Mutating a helical minibinder against a bacterial histidine phosphatase family protein

Loops rich in charged and polar groups pose a chemical problem: a binder that covers them must make up for the water it displaces. The site considered here, on a histidine phosphatase family protein, consists largely of such loops, and the binder is an 88-residue design that presents two helices to them. All structures and binding effects described below are computed, and none has been measured.

Target sequence: MTTAERKDRLYLVRHGETEWSKNGRHTSVTDLPLTAEGERVAATLRERLAGREFDLVLTSPRQRARHTAELAGFAAAEVDDDLAEWNYGDYEGITTATIRETVPGWTVWSHPVPNGETPADVTARLDRVIARIAATDGDSLVFGHSHALRALAARWLELDVTEGRHFVLDTATISTLGWDRGSPAVHHWNA

Starting binder: GDDDERRRRSAALLARMDRLQGLYLLVMGPLYRVEERFAALVARRGEGGVSSSSRRRFERTRRRYKAIAAVLRGAWERVRAEYERVNA

Modelled complex:
């Protein structure tokens, strides 16, 4: 019996610009639309993803992610609630600078998010997404959010979810996770 | 046009959410400090080393702040639901 080495790839797309992403405001449950510029840049994803075939295409339930998927040519992307952004709880709608007025050095990776998600919460749901991708024959594409996709990358690499701090992710970019000789690996980031 | 009216309505709803979030944090900020100080006291002294009057004061303060915060968060959630309907 021959064990085949995994060669599947996972493509990550952070949704296009919104008014709050433009200003660094934490956005999870607030269902903002894309800006006009966000729509324009997201539409460029169609040609940038052209010629690739995906056996699974998922999106966060938020309109900013679903609309990005539609503009990219994937209007049939399936909603997966586990791709939602890190729930920022009490910090919804404010900037890191504002949070740091009371919690010096705060990051989502290193400090609690009152009434929001813990790293354990995020690990559990993103590991479900990874298991779903692992059960798929072929390549997968997911549309999501900054902290959630950075955390997903950390989990793909079998790292603690807080190692997501190393992966800065820009709106409407394409990042690719895969394998290198049986080891999970980043192939491209912010392409 | 209709798109302009929807944009104005959306902006007004977001502004209401911002005001409610600000009020919420004005209530929750002092509560976070009170909870942190009480937790530190318990960690230092153990449960049995904290006086009954100190524990009752903490619980009363916590309950009051939480009741106010719950009203503000409920209002925020209702405005958010309306925002989602306008932008559906």
């Amino acid at each position: 019996m021959t064990t085949a080495e995994r060669k599947d790839r996972l493509y990550l797309v952070r949704h296009g610009e919104t008014e709050w992403s433009k200003n660094g405001r934490h956005t999870s449950v607030t269902d903002l639309p894309l800006t006009a510029e966000g729509e324009r840049v997201a539409a460029t994803l169609r040609e940038r993803l052209a010629g690739r075939e995906f056996d699974l295409v998922l999106t966060s339930p938020r309109q900013r992610a679903r609309h990005t998927a539609e503009l990219a040519g994937f209007a049939a992307a399936e909603v997966d609630d586990d791709l939602a952004e890190w729930n920022y709880g009490d910090y919804e709608g404010i900037t890191t600078a504002t949070i740091r007025e009371t919690v010096p050095g705060w990051t989502v990776w290193s400090h609690p998010v009152p009434n929001g998600e813990t790293p354990a919460d995020v690990t559990a749901r993103l590991d479900r997404v990874i298991a779903r991708i692992a059960a798929t024959d072929g390549d997968s594409l997911v549309f999501g959010h900054s902290h959630a996709l950075r955390a997903l990358a950390a989990r793909w690499l079998e790292l603690d979810v807080t190692e997501g701090r190393h992966f800065v992710l820009d709106t409407a970019t394409i990042s690719t996770l895969g394998w290198d000789r049986g080891s999970p690996a980043v192939h491209h980031w912010n392409a | 046009g209709d798109d302009d009216e929807r944009r104005r309505r959306s902006a007004a709803l977001l502004a209401r959410m911002d005001r409610l979030q600000g009020l919420y944090l004005l209530v929750m900020g002092p509560l976070y400090r009170v909870e942190e100080r009480f937790a530190a006291l318990v960690a230092r002294r153990g449960e049995g080393g904290v006086s009954s009057s100190s524990r009752r004061r903490f619980e009363r303060t916590r309950r009051r702040y939480k009741a106010i915060a719950a009203v503000l968060r409920g209002a925020w959630e209702r405005v958010r639901a309306e925002y989602e309907r306008v932008n559906a």

The first mutant is Q21→L, in the binder's first helix, where the glutamine hydrogen-bonds to the backbone of the target's D90 and E92. Predicted binding falls sharply, and no reliable complex emerges. Leucine is similar in size but cannot form hydrogen bonds, so it probably leaves those backbone groups without a partner.

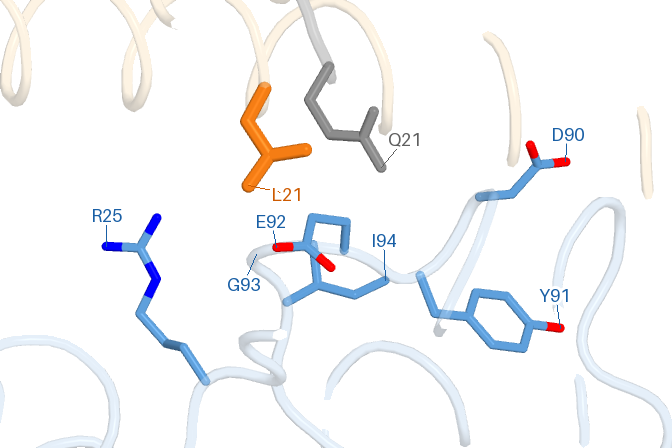
Q21→L near target residues D90, E92 and I94, with the old side chain gray, the new one orange and the target blue. Throughout, dashed lines are the polar contacts of just the one model drawn; only those that persist from model to model count as bonds in the text.

Y32→Q replaces a first-helix tyrosine that hydrogen-bonds to the target's D90 and rests against it and P114. The model suggests much lower affinity and cannot place the binder with certainty. Glutamine is also polar, but presumably lacks the reach and flat surface to serve both partners.

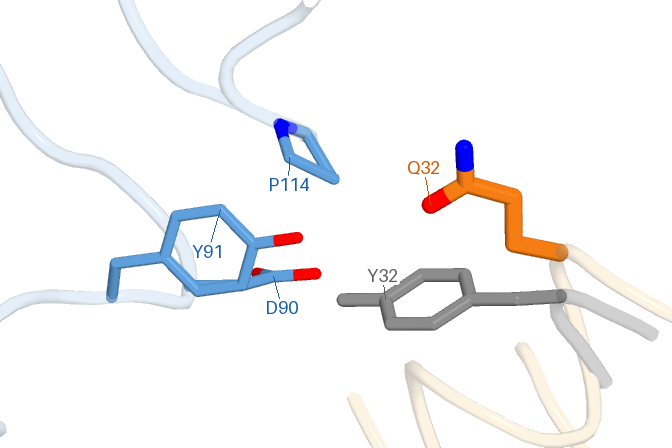
Y32→Q laid onto the earlier pose, near target residues D90, Y91 and P114.

L14→A shortens a first-helix side chain that touches the target's L32. This variant is predicted to bind far worse, with no dependable pose. Lost hydrophobic contact may contribute, although it is a thin explanation for so large an effect.

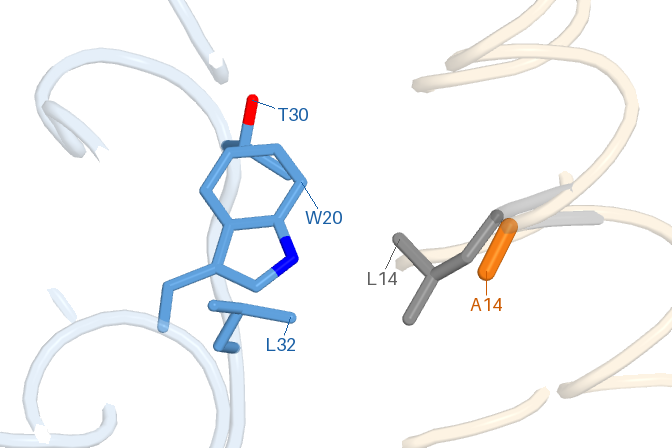
L14→A laid onto the earlier pose, near target residues W20, T30 and L32.

The next mutant combines E36→W, at a first-helix position without steady target contact, and E84→N, at a second-helix position lying against the target's D31. Predicted binding rises, and this becomes the best design so far. W36 makes no steady contact, while N84 hydrogen-bonds to the backbone of the target's V29 and D31. Elsewhere, the binder's R73 gains a salt bridge to the target's D90, while R80 loses a backbone hydrogen bond and L14 leaves the target's L32. A neutral amide plausibly suits the neighboring aspartate better than an acid does, but the two mutations cannot be credited separately.

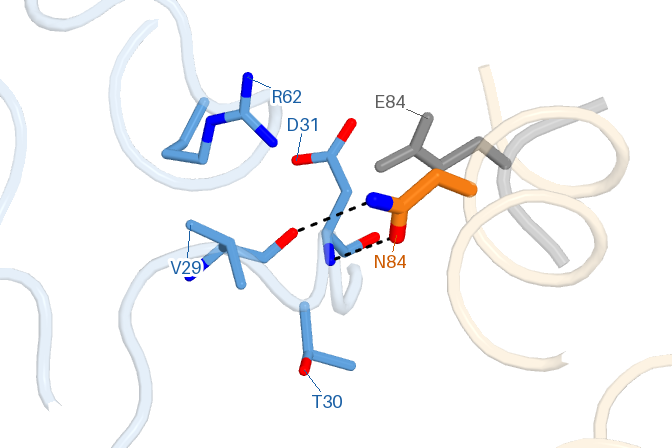
E84→N beside target residues V29, T30, D31 and R62.

R80→M and N84→K together alter the second helix, where R80 touches the target's V29 and T30 and N84 makes its backbone hydrogen bonds. The model suggests far weaker affinity and finds no convincing pose. Either substitution could disturb the fit against this loop.

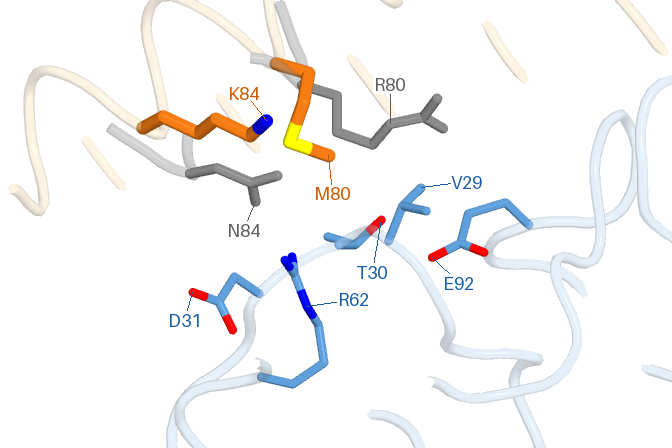
R80→M and N84→K laid onto the earlier pose, near target residues V29, T30, D31 and R62.

D18→G removes a first-helix salt bridge to the target's R25, while R73→K changes the second-helix residue that pairs with the target's D90 and touches N115. The variant offers no clear predicted gain or loss and is set aside. G18 has no steady contact, but K73 keeps both of arginine's partners. Positive charge therefore seems sufficient at 73, and the bridge from 18 appears dispensable in this context.

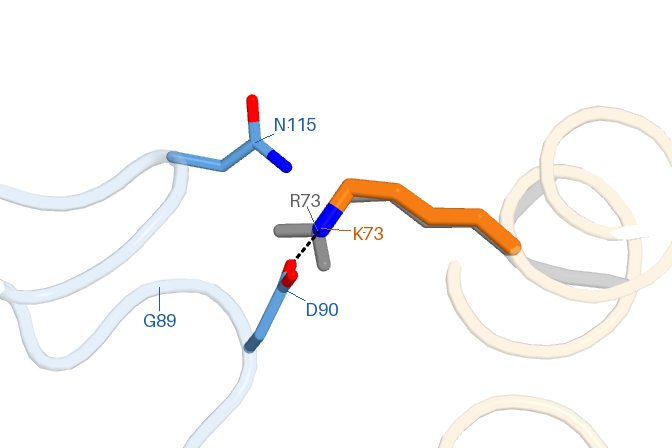
R73→K beside target residues G89, D90 and N115.

G74→A changes a second-helix residue with no steady target contact, and N84→E restores the original acid in place of the hydrogen-bonding amide. Together they push predicted binding downward. A74 makes no steady contact either, and E84 still touches the target's D31 but loses both backbone bonds. This supports a preference for asparagine, although the alanine may contribute.

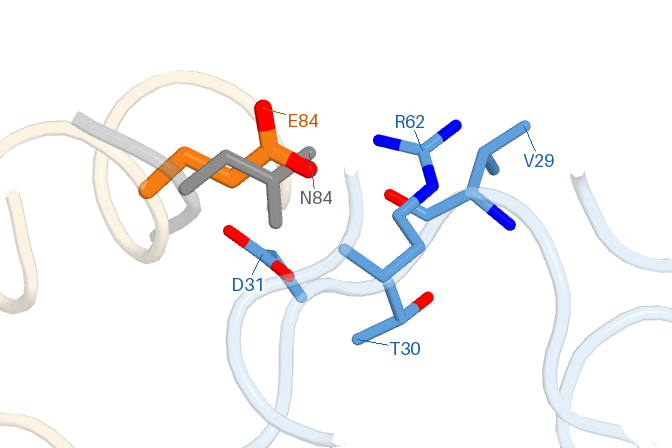
N84→E beside target residues V29, T30, D31 and R62.

Y32→R and W76→F change two aromatic residues: the tyrosine bonded to the target's D90, and a second-helix tryptophan lying against its D90 and E92. The model suggests lower affinity than before. R32 touches the target's T102 instead of pairing with D90, and the smaller F76 retains only E92. Both positions lose D90, which may explain the decline and shows that an opposite charge does not guarantee a salt bridge.

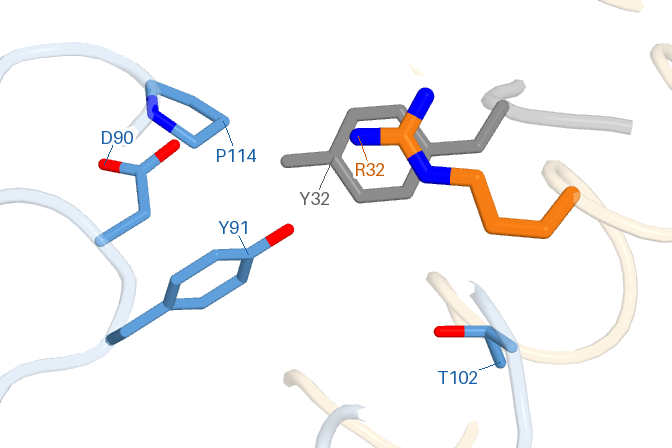
Y32→R near target residues D90, Y91, T102 and P114.

R33→L replaces a first-helix residue that grazes the target's E101 and T102, while R73→E reverses the charge facing its D90. The variant is predicted to bind far worse and has no well-defined pose. Repulsion between the two acids is a likely cause, though the leucine's share is unknown.

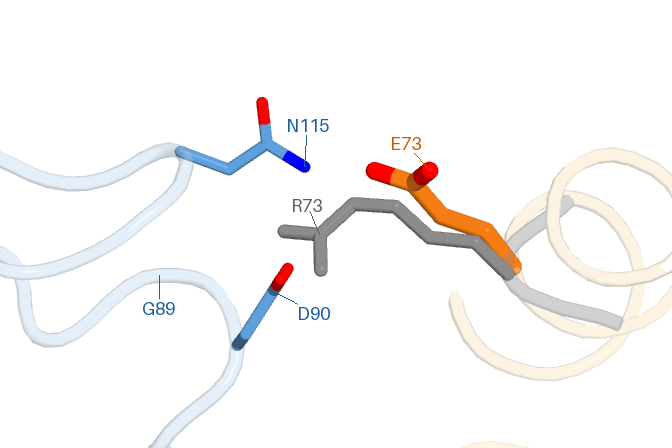
R73→E near target residues G89, D90 and N115.

R73→L alone substitutes a hydrophobic side chain for the arginine that engages the target's D90 and N115. Computed binding drops steeply. L73 makes no steady contact with the target. Since the lysine mutant held its ground and the glutamate mutant did not, the position appears to need a positive charge.

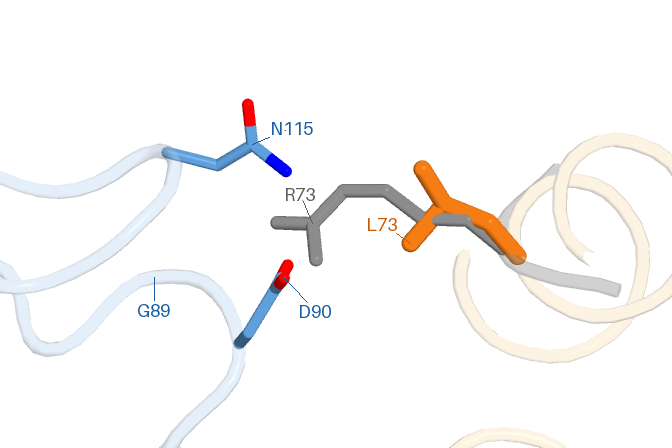
R73→L near target residues G89, D90 and N115.

N87→Q lengthens a residue at the end of the second helix, which shares a backbone hydrogen bond with the target's Q63. The model leaves affinity about where it was, and the mutation is not retained. Q87 also hydrogen-bonds to Q63 and additionally touches the target's D31, suggesting that either amide fits here.

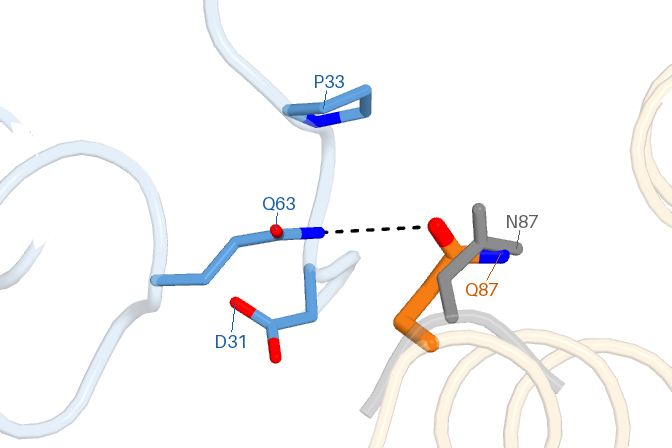
N87→Q beside target residues D31, P33 and Q63.

Q21→P removes the amide bonded to the backbone of the target's D90 and E92, and Y83→Q removes a second-helix ring resting on its T30 and L32. Predicted binding is far worse, with no trustworthy placement. Proline cannot replace those bonds and tends to distort a helix, but the lost ring may also matter.

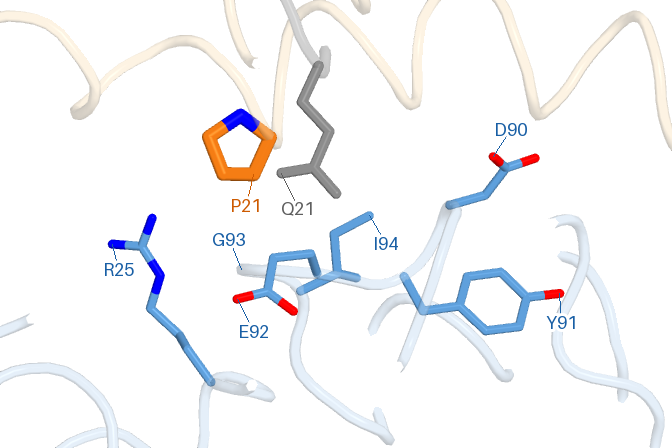
Q21→P near target residues D90, E92 and I94.

Q21→A and Y32→E replace two residues that both hydrogen-bond to the target's D90, one to its backbone. This pair drives predicted binding strongly downward. A21 only brushes the target's I94, and E32 has slight contact with its T102 and V103. The polar network is probably dismantled, with an added acid poorly suited to the vicinity of D90.

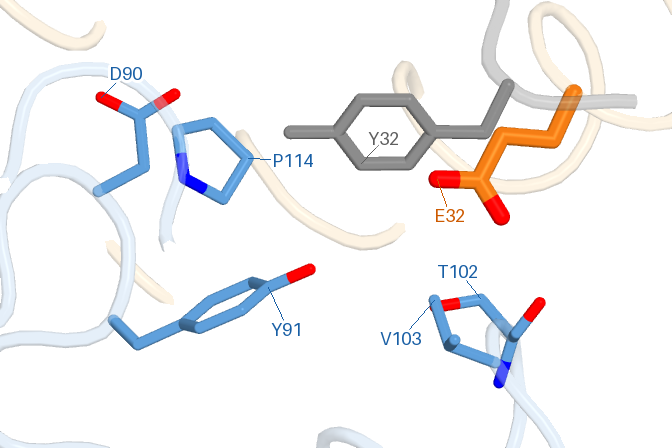
Y32→E near target residues D90, T102, V103 and P114.

F58→L changes a second-helix residue that has no steady contact with the target. The model suggests higher affinity, making this the best design so far. L58 also stays clear of the target, but the binder's W36 now rests against the target's P104. A shift in how the helices sit together is conceivable, although the contacts do not establish the cause.

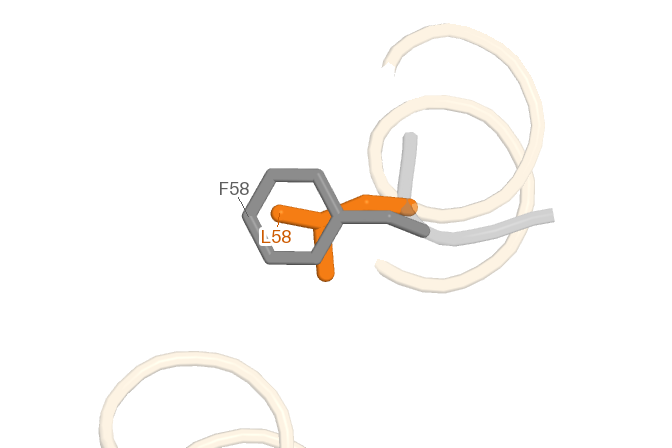
F58→L with the old binder laid onto the new pose, and no target residue close enough to be drawn.

W76→N replaces the large ring covering the target's D90 and E92 with a small amide. The variant is predicted to bind worse. N76 has no steady contact, and the binder also loses R73's salt bridge to D90 and Q21's bond to E92. Tryptophan may therefore brace neighboring polar interactions, consistent with the decline of the phenylalanine mutant.

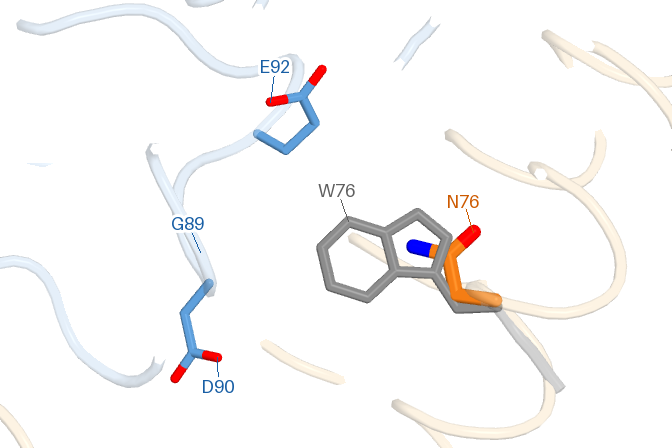
W76→N near target residues G89, D90 and E92.

D18→Q and Q21→Y alter, respectively, the salt bridge to the target's R25 and the bonds to its D90 and E92 backbone. Modelled binding falls heavily. Q18 hydrogen-bonds to the target's W20, while Y21 bonds to its T30 and touches W20, E92, G93 and I94. These new contacts apparently cannot compensate for the lost backbone bonds, although the effect of Q18 is not isolated.

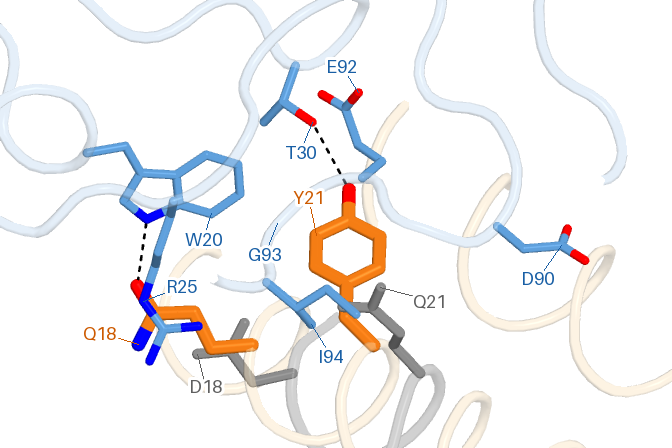
Q21→Y and D18→Q among target residues W20, R25, T30, D90, E92 and I94.

N84→K alone replaces the amide bonded to the backbone of the target's V29 and D31. The model suggests far lower affinity and yields no settled pose. Lysine, like glutamate, probably cannot reproduce the short amide's geometry, and the target's nearby R62 may repel it. This mutation could by itself account for the earlier result with R80→M.

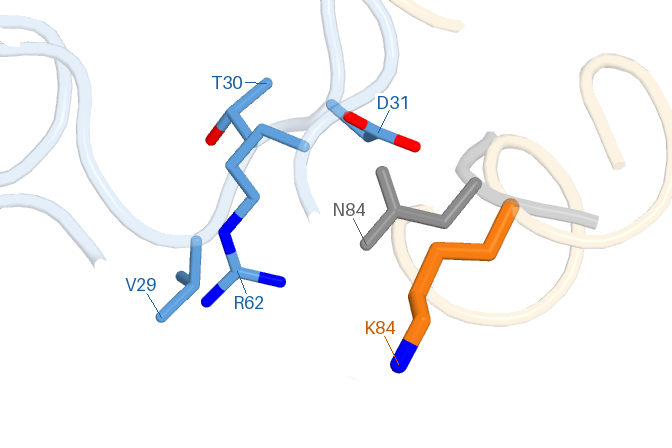
N84→K near target residues V29, T30, D31 and R62.

The best design overall carries E36→W, F58→L and E84→N. It is predicted to bind far better than the starting design, with a confidently modelled interface.

Final binder: GDDDERRRRSAALLARMDRLQGLYLLVMGPLYRVEWRFAALVARRGEGGVSSSSRRRLERTRRRYKAIAAVLRGAWERVRAEYNRVNA

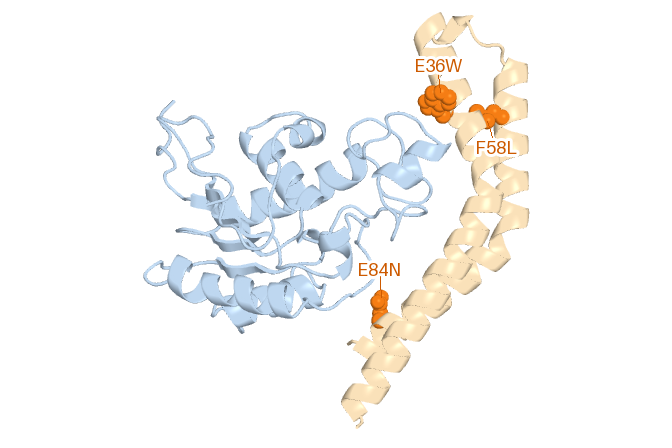
The final complex, with the target pale blue, the binder pale orange and side chains that differ from the start as orange spheres.

The predictions favor a binder that surrounds the target's D90 with complementary groups: glutamine at 21 for the loop backbone, tyrosine at 32 for a hydrogen bond and ring contact, arginine or lysine at 73 for a salt bridge, and tryptophan at 76 as a broad cover. At the target's V29–D31 loop, they favor a short, neutral amide at binder position 84. Leucine is preferred to alanine at 14 and to phenylalanine at 58, for less evident reasons, and W36 adds contact with the target's V103 and P104 without having been tested alone. Binder positions 18 and 87 appear more tolerant. The changes to avoid are removing the positive charge at 73, placing a charge at 84, replacing the rings at 32 and 76, and trading the backbone hydrogen bonds of Q21 for bulk.